The target is pyrimidine utilization protein C.

Target sequence: MSPERINPPELSPATGFSHAVSATGSRIVFLAGQTALDGSGKVVGDSVPEQFERALANLLTALAAAGGHPSDLARVTVYAVDVEAYRTHAAELGRVWRRLAGRDYPAMAVVGVVRLWDTEALLELDGIAVLP

Starting binder sequence: GKTYEQIIEVDSEASPDALLEALQSAKNSFKLRYEVTAEDGRIRARLVFKKLKNIDSFIKIMEYQKGVYKDDVEDAELLQQFVEAAKEFRASQ

A model of the two together, with the target as the first chain:
Amino acid sequence: MSPERINPPELSPATGFSHAVSATGSRIVFLAGQTALDGSGKVVGDSVPEQFERALANLLTALAAAGGHPSDLARVTVYAVDVEAYRTHAAELGRVWRRLAGRDYPAMAVVGVVRLWDTEALLELDGIAVLP
Amino acid sequence: GKTYEQIIEVDSEASPDALLEALQSAKNSFKLRYEVTAEDGRIRARLVFKKLKNIDSFIKIMEYQKGVYKDDVEDAELLQQFVEAAKEFRASQ
């Protein structure tokens, strides 16, 4: 069954995420947090959108290796060093997401952190998917 | 049941992507039915609401999306035109 995306009209408008995702499936895939690491272990990209694109691509690579599709993402958390920088790029980040993963958005949170494990990382994405 | 149908046409070269994202949010919120075409510098949308209050919710969603695109002039202008059209439609009901 495909996940159901639920945005109760009583809650604030939601674009670029879902207020809730209800999923029934055979397997739950837990995805490790991803930063904009390349294959050599270096953080690449100088901006929030560049790092977001690489981090999301890395997350989706792990998901694909587990047999999942981007629409199987039920939950994603974004850990950002500078939440305001993240917010000011919201439109561009939405374009990146749609290009890589489509418009079937997971439930999401964006939270600020003092720093990330990789000191050059501006953000980290982790996620949970439910596969049919 | 009674439905409320609106057709909105806007002269715009903007990508319909921001609009489509907002329309999908509305579909996930109150089952908005919609059809959108974009060609020849014109975007046309057919929107079907089941309840008058859904038009109010649609306006909120479009205003929110406009805020996300506030620094993207063409996207913000397209979204504003949808906000204005929806407000006018709501007032006429």

All structures and outcomes here are computed predictions, and none is measured in an experiment.

The first variant changes the binder's glutamate 21 to valine and serine 25 to glutamine. In silico, its affinity declines sharply relative to the starting design, which remains the incumbent. Both positions lie in helix 1. Glu21 forms a salt bridge with target Arg98, hydrogen-bonds to the Gly16 backbone and rests against Thr15 and Tyr105, while Ser25 hydrogen-bonds to target Asn7 and the Ala14 backbone. The variant has no reliable predicted placement, and the effects of its mutations cannot be separated.

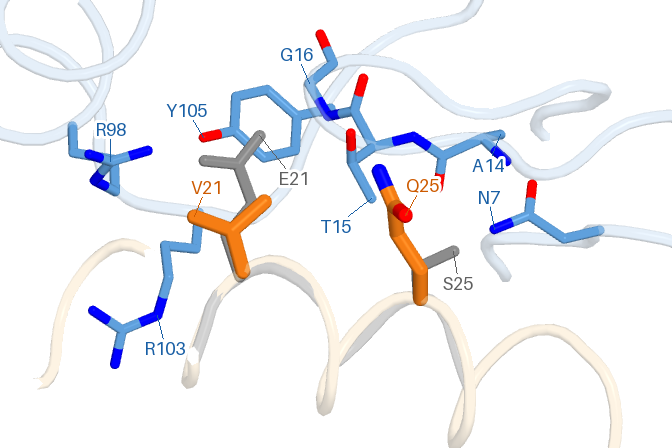
Glutamate 21 to valine and serine 25 to glutamine, overlaid on the incumbent's pose, with old side chains gray, new ones orange and target residues, including Asn7, Ala14 and Arg98, blue. Only one of the repeated predictions is pictured each time, with dashes for its possible hydrogen bonds; a bond that most other predictions lack is treated as absent in the text.

With serine 25 to asparagine alone, the binder's predicted association with the target deteriorates severely. No dependable complex emerges. In this sequence context, the larger amide may fail to reproduce serine's hydrogen bonds to target Asn7 and Ala14.

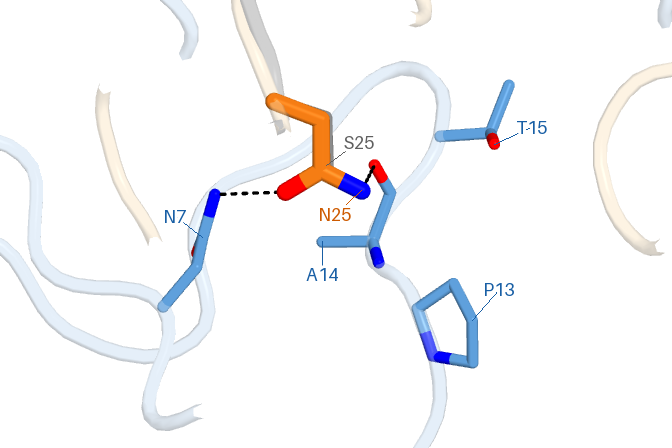
Serine 25 to asparagine, beside target Asn7, Pro13, Ala14 and Thr15.

Against the incumbent, the glutamate 21 to histidine variant loses heavily on predicted affinity. Its binding geometry is uncertain, but a mostly neutral ring cannot replace the salt bridge to target Arg98, which suggests that negative charge matters here.

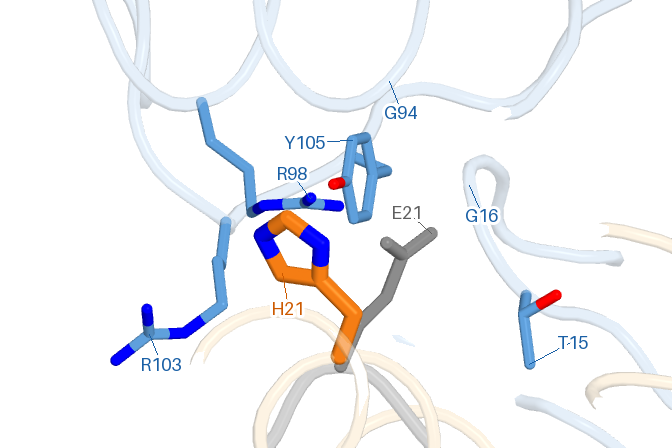
Glutamate 21 to histidine, overlaid on the incumbent's pose near target Thr15, Arg98 and Tyr105.

The valine 68 to phenylalanine variant is predicted to lose much of its affinity for the target. Val68, in binder helix 2, sits against Ala90 and Ala91 of a target helix. An aromatic ring may be too bulky for so close an approach, although there is no trustworthy structure to confirm a clash.

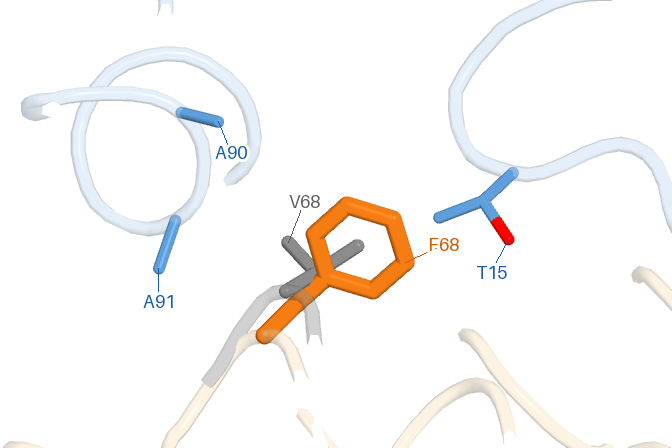
Valine 68 to phenylalanine, with target Thr15, Ala90 and Ala91.

For the isoleucine 61 to alanine variant, we expect binding to be far weaker than the incumbent's. Ile61, also in helix 2, lies against the ring of target Pro13. The variant cannot be placed with confidence, and alanine is probably too short to maintain this nonpolar contact.

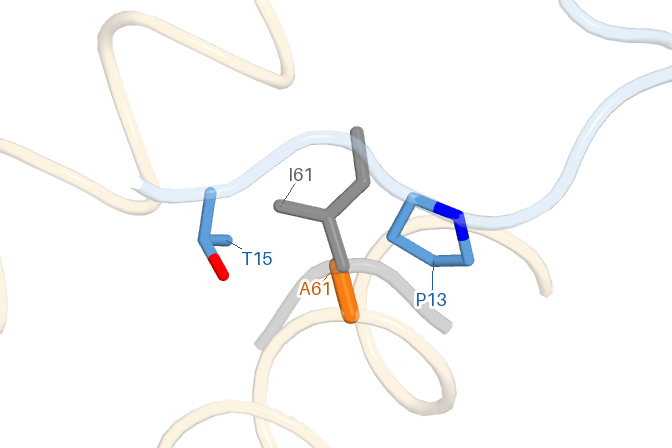
Isoleucine 61 to alanine, with target Pro13 and Thr15.

Where the mutations aspartate 17 to glutamine and asparagine 28 to threonine are made in helix 1, predicted affinity falls steeply. Asp17 only grazes target Arg98 and Arg103, whereas Asn28 leans on target Arg5 and shares a backbone-to-backbone hydrogen bond with Asn7. Either the lost charge or a backbone disturbed by branched threonine could be responsible, and no reliable complex is available to distinguish them.

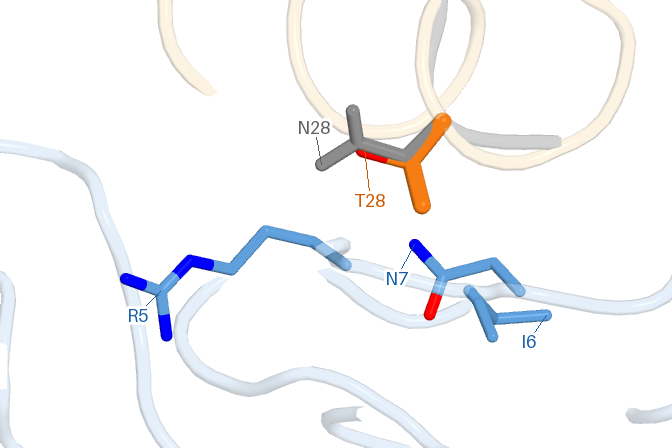
Asparagine 28 to threonine, overlaid on the incumbent's pose beside target Arg5, Ile6 and Asn7.

The computed affinity of the serine 29 to histidine variant declines greatly relative to the incumbent. Ser29, in helix 1, nestles against target Asn7 and hydrogen-bonds to its backbone. The variant's placement is unresolved, but a bulky ring plausibly fits poorly so near the target's main chain.

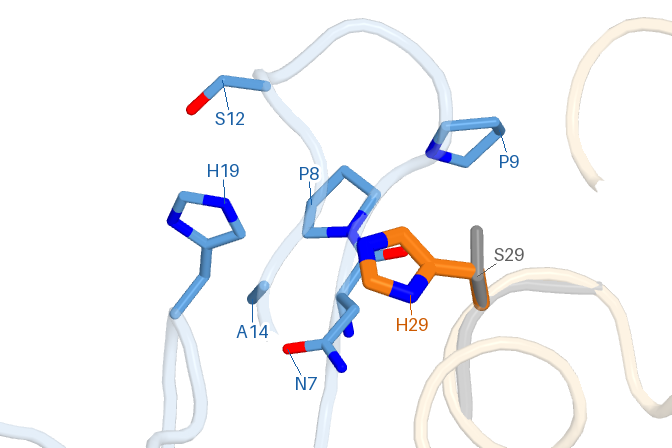
Serine 29 to histidine, overlaid on the incumbent's pose near target Asn7, Pro8 and Pro9.

With glutamate 21 to aspartate, the modelled association improves, and this variant becomes the incumbent. The shorter acid gives up target Thr15 and Gly16 but keeps the salt bridge to Arg98. It lies against Arg98 and Tyr105, and adds a salt bridge to Arg103 and a hydrogen bond to Tyr105. Binder Asp17 now also meets target Arg98 in a salt bridge and makes a backbone hydrogen bond with Arg103. Retaining the charge on a shorter side chain appears to seat helix 1 better against this basic patch.

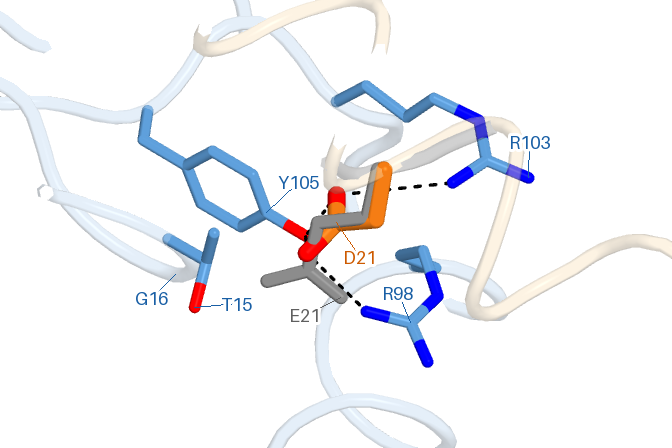
Glutamate 21 to aspartate, with target Arg98, Arg103 and Tyr105.

Against the new incumbent, the lysine 60 to methionine variant loses by a wide margin on predicted affinity. Lys60, in helix 2, has only marginal contact with target Pro13, and the variant yields no credible complex. The contacts do not explain so large an effect.

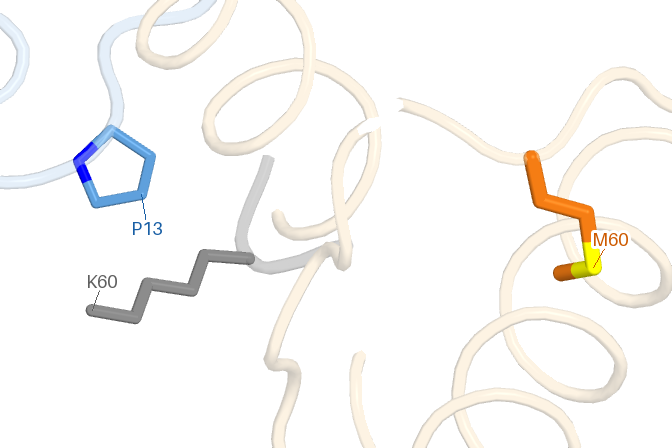
Lysine 60 to methionine, overlaid on the incumbent's pose beside target Pro13.

The variant combining alanine 22 to threonine with tyrosine 69 to tryptophan is expected to suffer a large loss of affinity. Ala22 in helix 1 scarcely reaches target Thr15, while Tyr69 in helix 2 rests on target Ala91 and hydrogen-bonds to Arg98. Tryptophan adds bulk and removes the hydroxyl, a plausible cause, but the bound arrangement is uncertain and Thr22 may contribute.

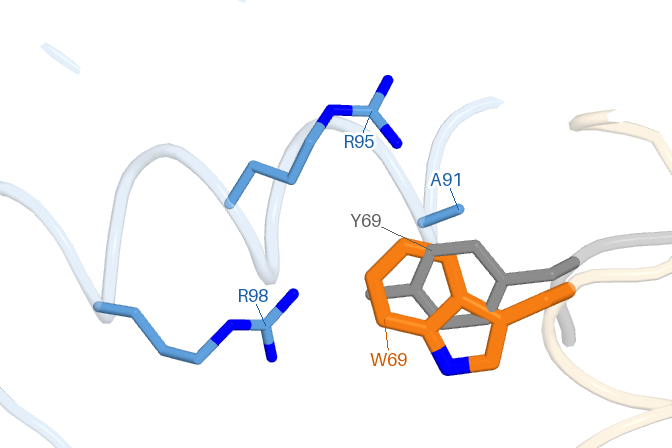
Tyrosine 69 to tryptophan, with target Ala91, Arg95 and Arg98.

For the tyrosine 64 to isoleucine variant, we expect weaker binding than the incumbent's. Tyr64, in helix 2, spans target Pro13 and Thr15, whereas isoleucine reaches only Pro13. The broad ring seems to cover this loop better than a compact aliphatic group.

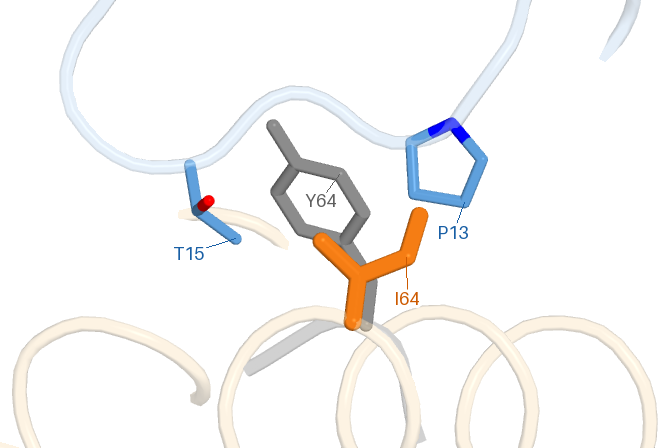
Tyrosine 64 to isoleucine, with target Pro13 and Thr15.

Where the mutation is serine 57 to tyrosine, predicted affinity climbs, and the change is carried forward. Ser57, in helix 2, hardly reaches target Pro9, but tyrosine settles against it. Aromatic rings pair well with proline, and the added buried surface probably accounts for the gain.

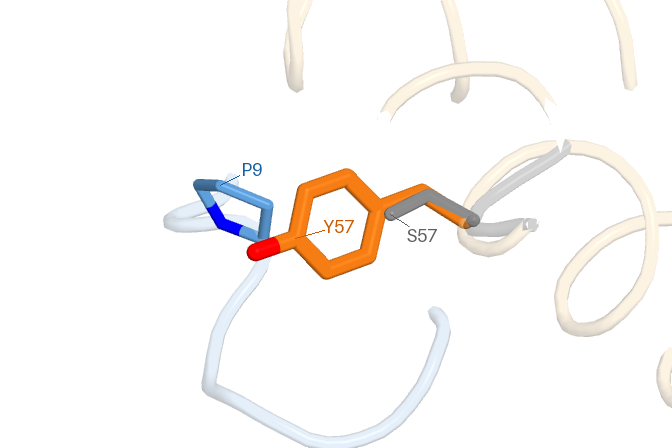
Serine 57 to tyrosine, with target Pro9.

The next variant pairs alanine 18 to valine with serine 25 to asparagine. In silico, its affinity improves over the incumbent's, and both mutations are kept. Ala18 has no consistent partner, while Val18 brushes target Arg98. Position 25 trades a hydrogen bond to the target's Ala14 backbone for one to Asn7. Binder Leu20, Asn28 and Lys60 gain packing against target Arg103, Asn7 and Pro13, respectively. In exchange, target Arg103 loses its backbone hydrogen bond with binder Asp17 and its salt bridge with Asp21, and binder Gln65 no longer packs against target Thr15.

Asn25 alone fares very poorly in the starting design, so its effect evidently depends on context. Val18, the previously adopted Asp21 and Tyr57, or some combination could make the difference.

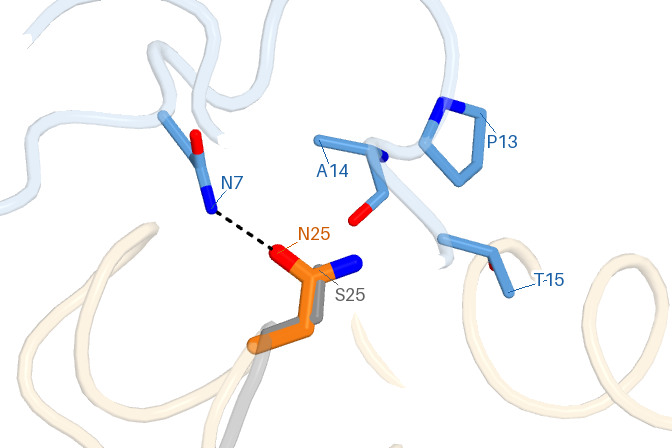
Serine 25 to asparagine, with target Asn7, Pro13, Ala14 and Thr15.

With aspartate 72 to isoleucine, the predicted association deteriorates sharply. Asp72, in a binder loop, forms a salt bridge with target Arg95, whereas isoleucine only skims Ala91 and Arg95. Binder Asn25 gains packing and a hydrogen bond at target Ala14, but apparently these do not offset the missing charge pair.

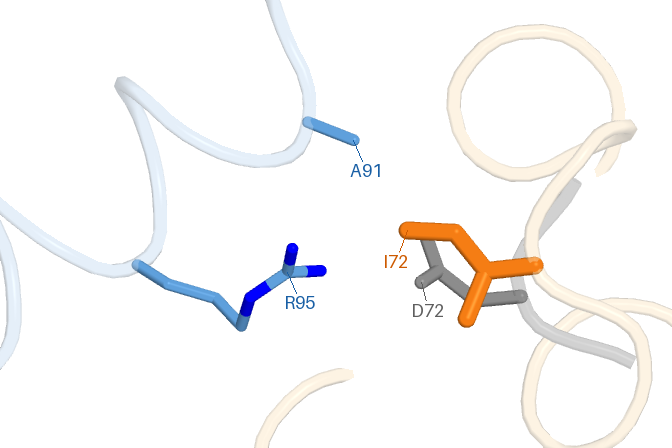
Aspartate 72 to isoleucine, with target Ala91 and Arg95.

Against the incumbent, the variant with asparagine 28 to leucine and tyrosine 64 to lysine loses badly on computed affinity. Asn28 engages target Arg5 and Asn7, and Tyr64 covers target Pro13 and Thr15. No convincing pose is found once they are replaced. Removing the ring is probably costly, as it is with isoleucine, but the share of each mutation is unknown.

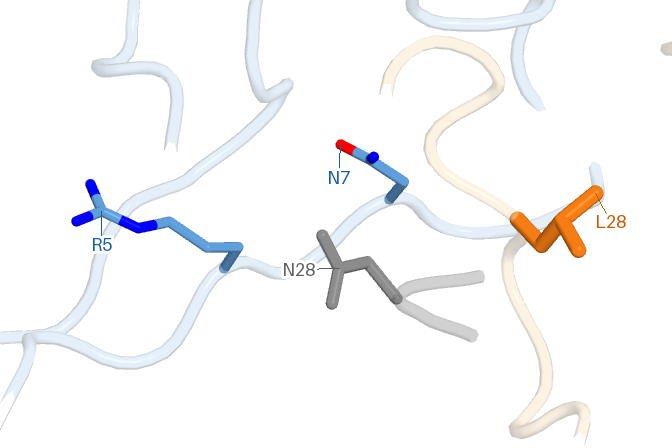
Asparagine 28 to leucine, overlaid on the incumbent's pose near target Arg5 and Asn7.

The variant with serine 29 to asparagine and glutamine 65 to threonine is predicted to lose a great deal of affinity. Asn29 keeps the hydrogen bond to the target's Asn7 backbone but shifts its packing to Pro9. In helix 2, the shorter Thr65 loses glutamine's hydrogen bond to target Thr15. Binder Leu20 also leaves target Arg103, although binder Asp17 and Asn25 gain backbone-mediated hydrogen bonds with Arg103 and Ala14, respectively. The lost bond to Thr15 may matter, but neither mutation is tested alone.

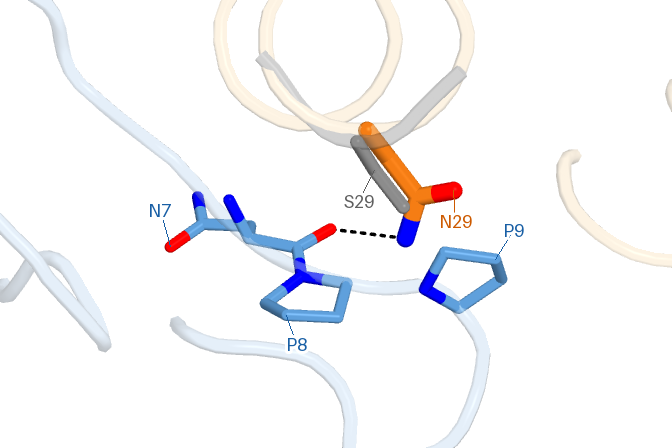
Serine 29 to asparagine, with target Asn7, Pro8 and Pro9.

For the asparagine 25 to valine variant, binding is expected to be weaker than the incumbent's. Valine lies against target Ala14 but cannot make the side-chain hydrogen bond to Asn7. Binder Asn28 also stops packing against Asn7, and binder Gln65 and Val68 lose their contacts with target Thr15. This suggests that the polar contact at position 25 helps align both helices.

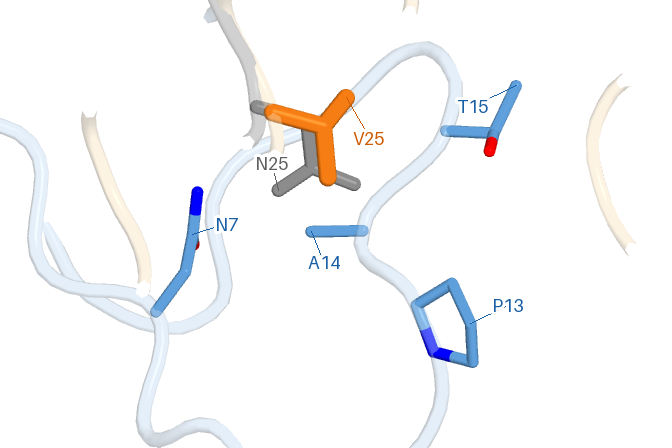
Asparagine 25 to valine, with target Asn7, Ala14 and Thr15.

Where valine 18 to isoleucine is combined with asparagine 25 to glycine, modelled affinity drops steeply. Ile18, like valine, only brushes target Arg98, while Gly25 loses the hydrogen bond to target Asn7. Binder Leu20 and Val68 also lose their packing against target Arg103 and Ala90, respectively. Glycine, which lacks a side chain and tends to destabilize helices, is a plausible cause, though its effect is not isolated.

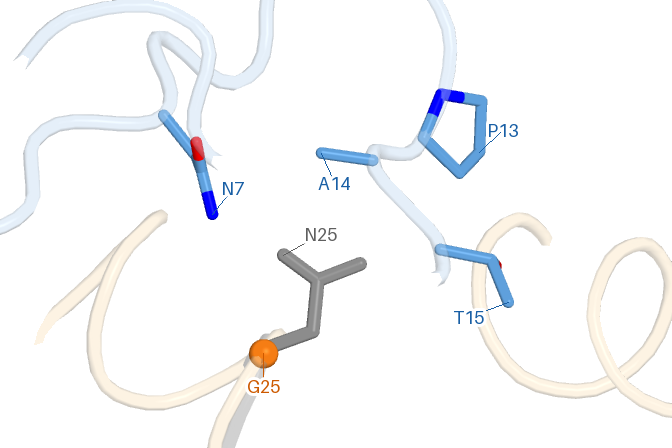
Asparagine 25 to glycine, with target Asn7, Pro13 and Ala14.

In silico, the affinity of the glutamine 24 to glutamate variant is about level with that of the incumbent, which is retained. Gln24, in helix 1, hydrogen-bonds to target Asp104, and glutamate instead puts a like charge beside it. The contacts do not explain why this is tolerated, although nearby target Arg103 might soften the repulsion.

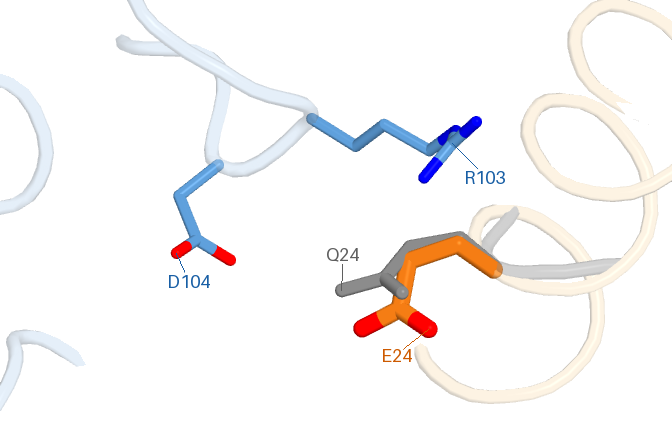
Glutamine 24 to glutamate, with target Arg103 and Asp104.

The best design overall carries alanine 18 to valine, glutamate 21 to aspartate, serine 25 to asparagine and serine 57 to tyrosine. It is predicted to bind far better than the starting design, and its interface is modelled with confidence.

Final binder sequence: GKTYEQIIEVDSEASPDVLLDALQNAKNSFKLRYEVTAEDGRIRARLVFKKLKNIDYFIKIMEYQKGVYKDDVEDAELLQQFVEAAKEFRASQ

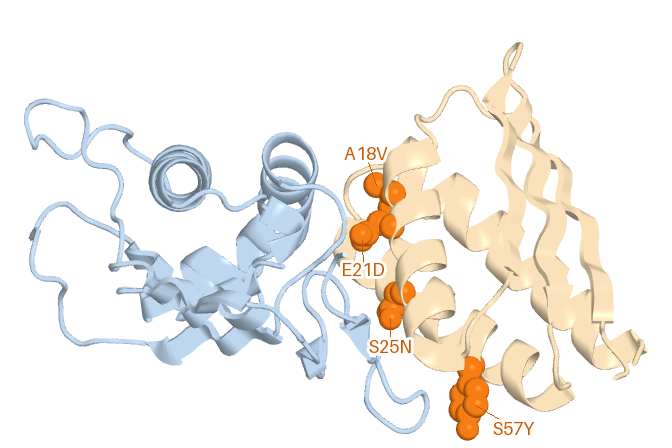
The final complex, with the target pale blue, the binder pale orange and the side chains that differ from the start as orange spheres.

The predictions favor a binder that presents acids to the target's arginines: Asp17 toward Arg98 and Arg103, Asp21 toward Arg98 and the neighboring Tyr105, and Asp72 toward Arg95. At binder position 21, aspartate is preferred to glutamate. Around target Arg5 and Asn7, they favor compact polar residues, namely Asn28, Ser29 and, in the final sequence context, Asn25. Binder Gln65 and Tyr69 supply hydrogen bonds to target Thr15 and Arg98, respectively, while position 24 accepts either glutamine or glutamate.

On the target's proline-rich loop, the predictions favor substantial aromatic or aliphatic side chains, with binder Tyr57 on Pro9, Ile61 on Pro13 and Tyr64 across Pro13 and Thr15. The smaller Val68 suits target Ala90 and Ala91. Binder changes to avoid are removing the charge at 21 or 72, placing bulky rings at 29 or 68, shrinking 61 or 64, and giving up hydrogen bonding at 25. Lys60 is also best retained, although its contacts do not show why.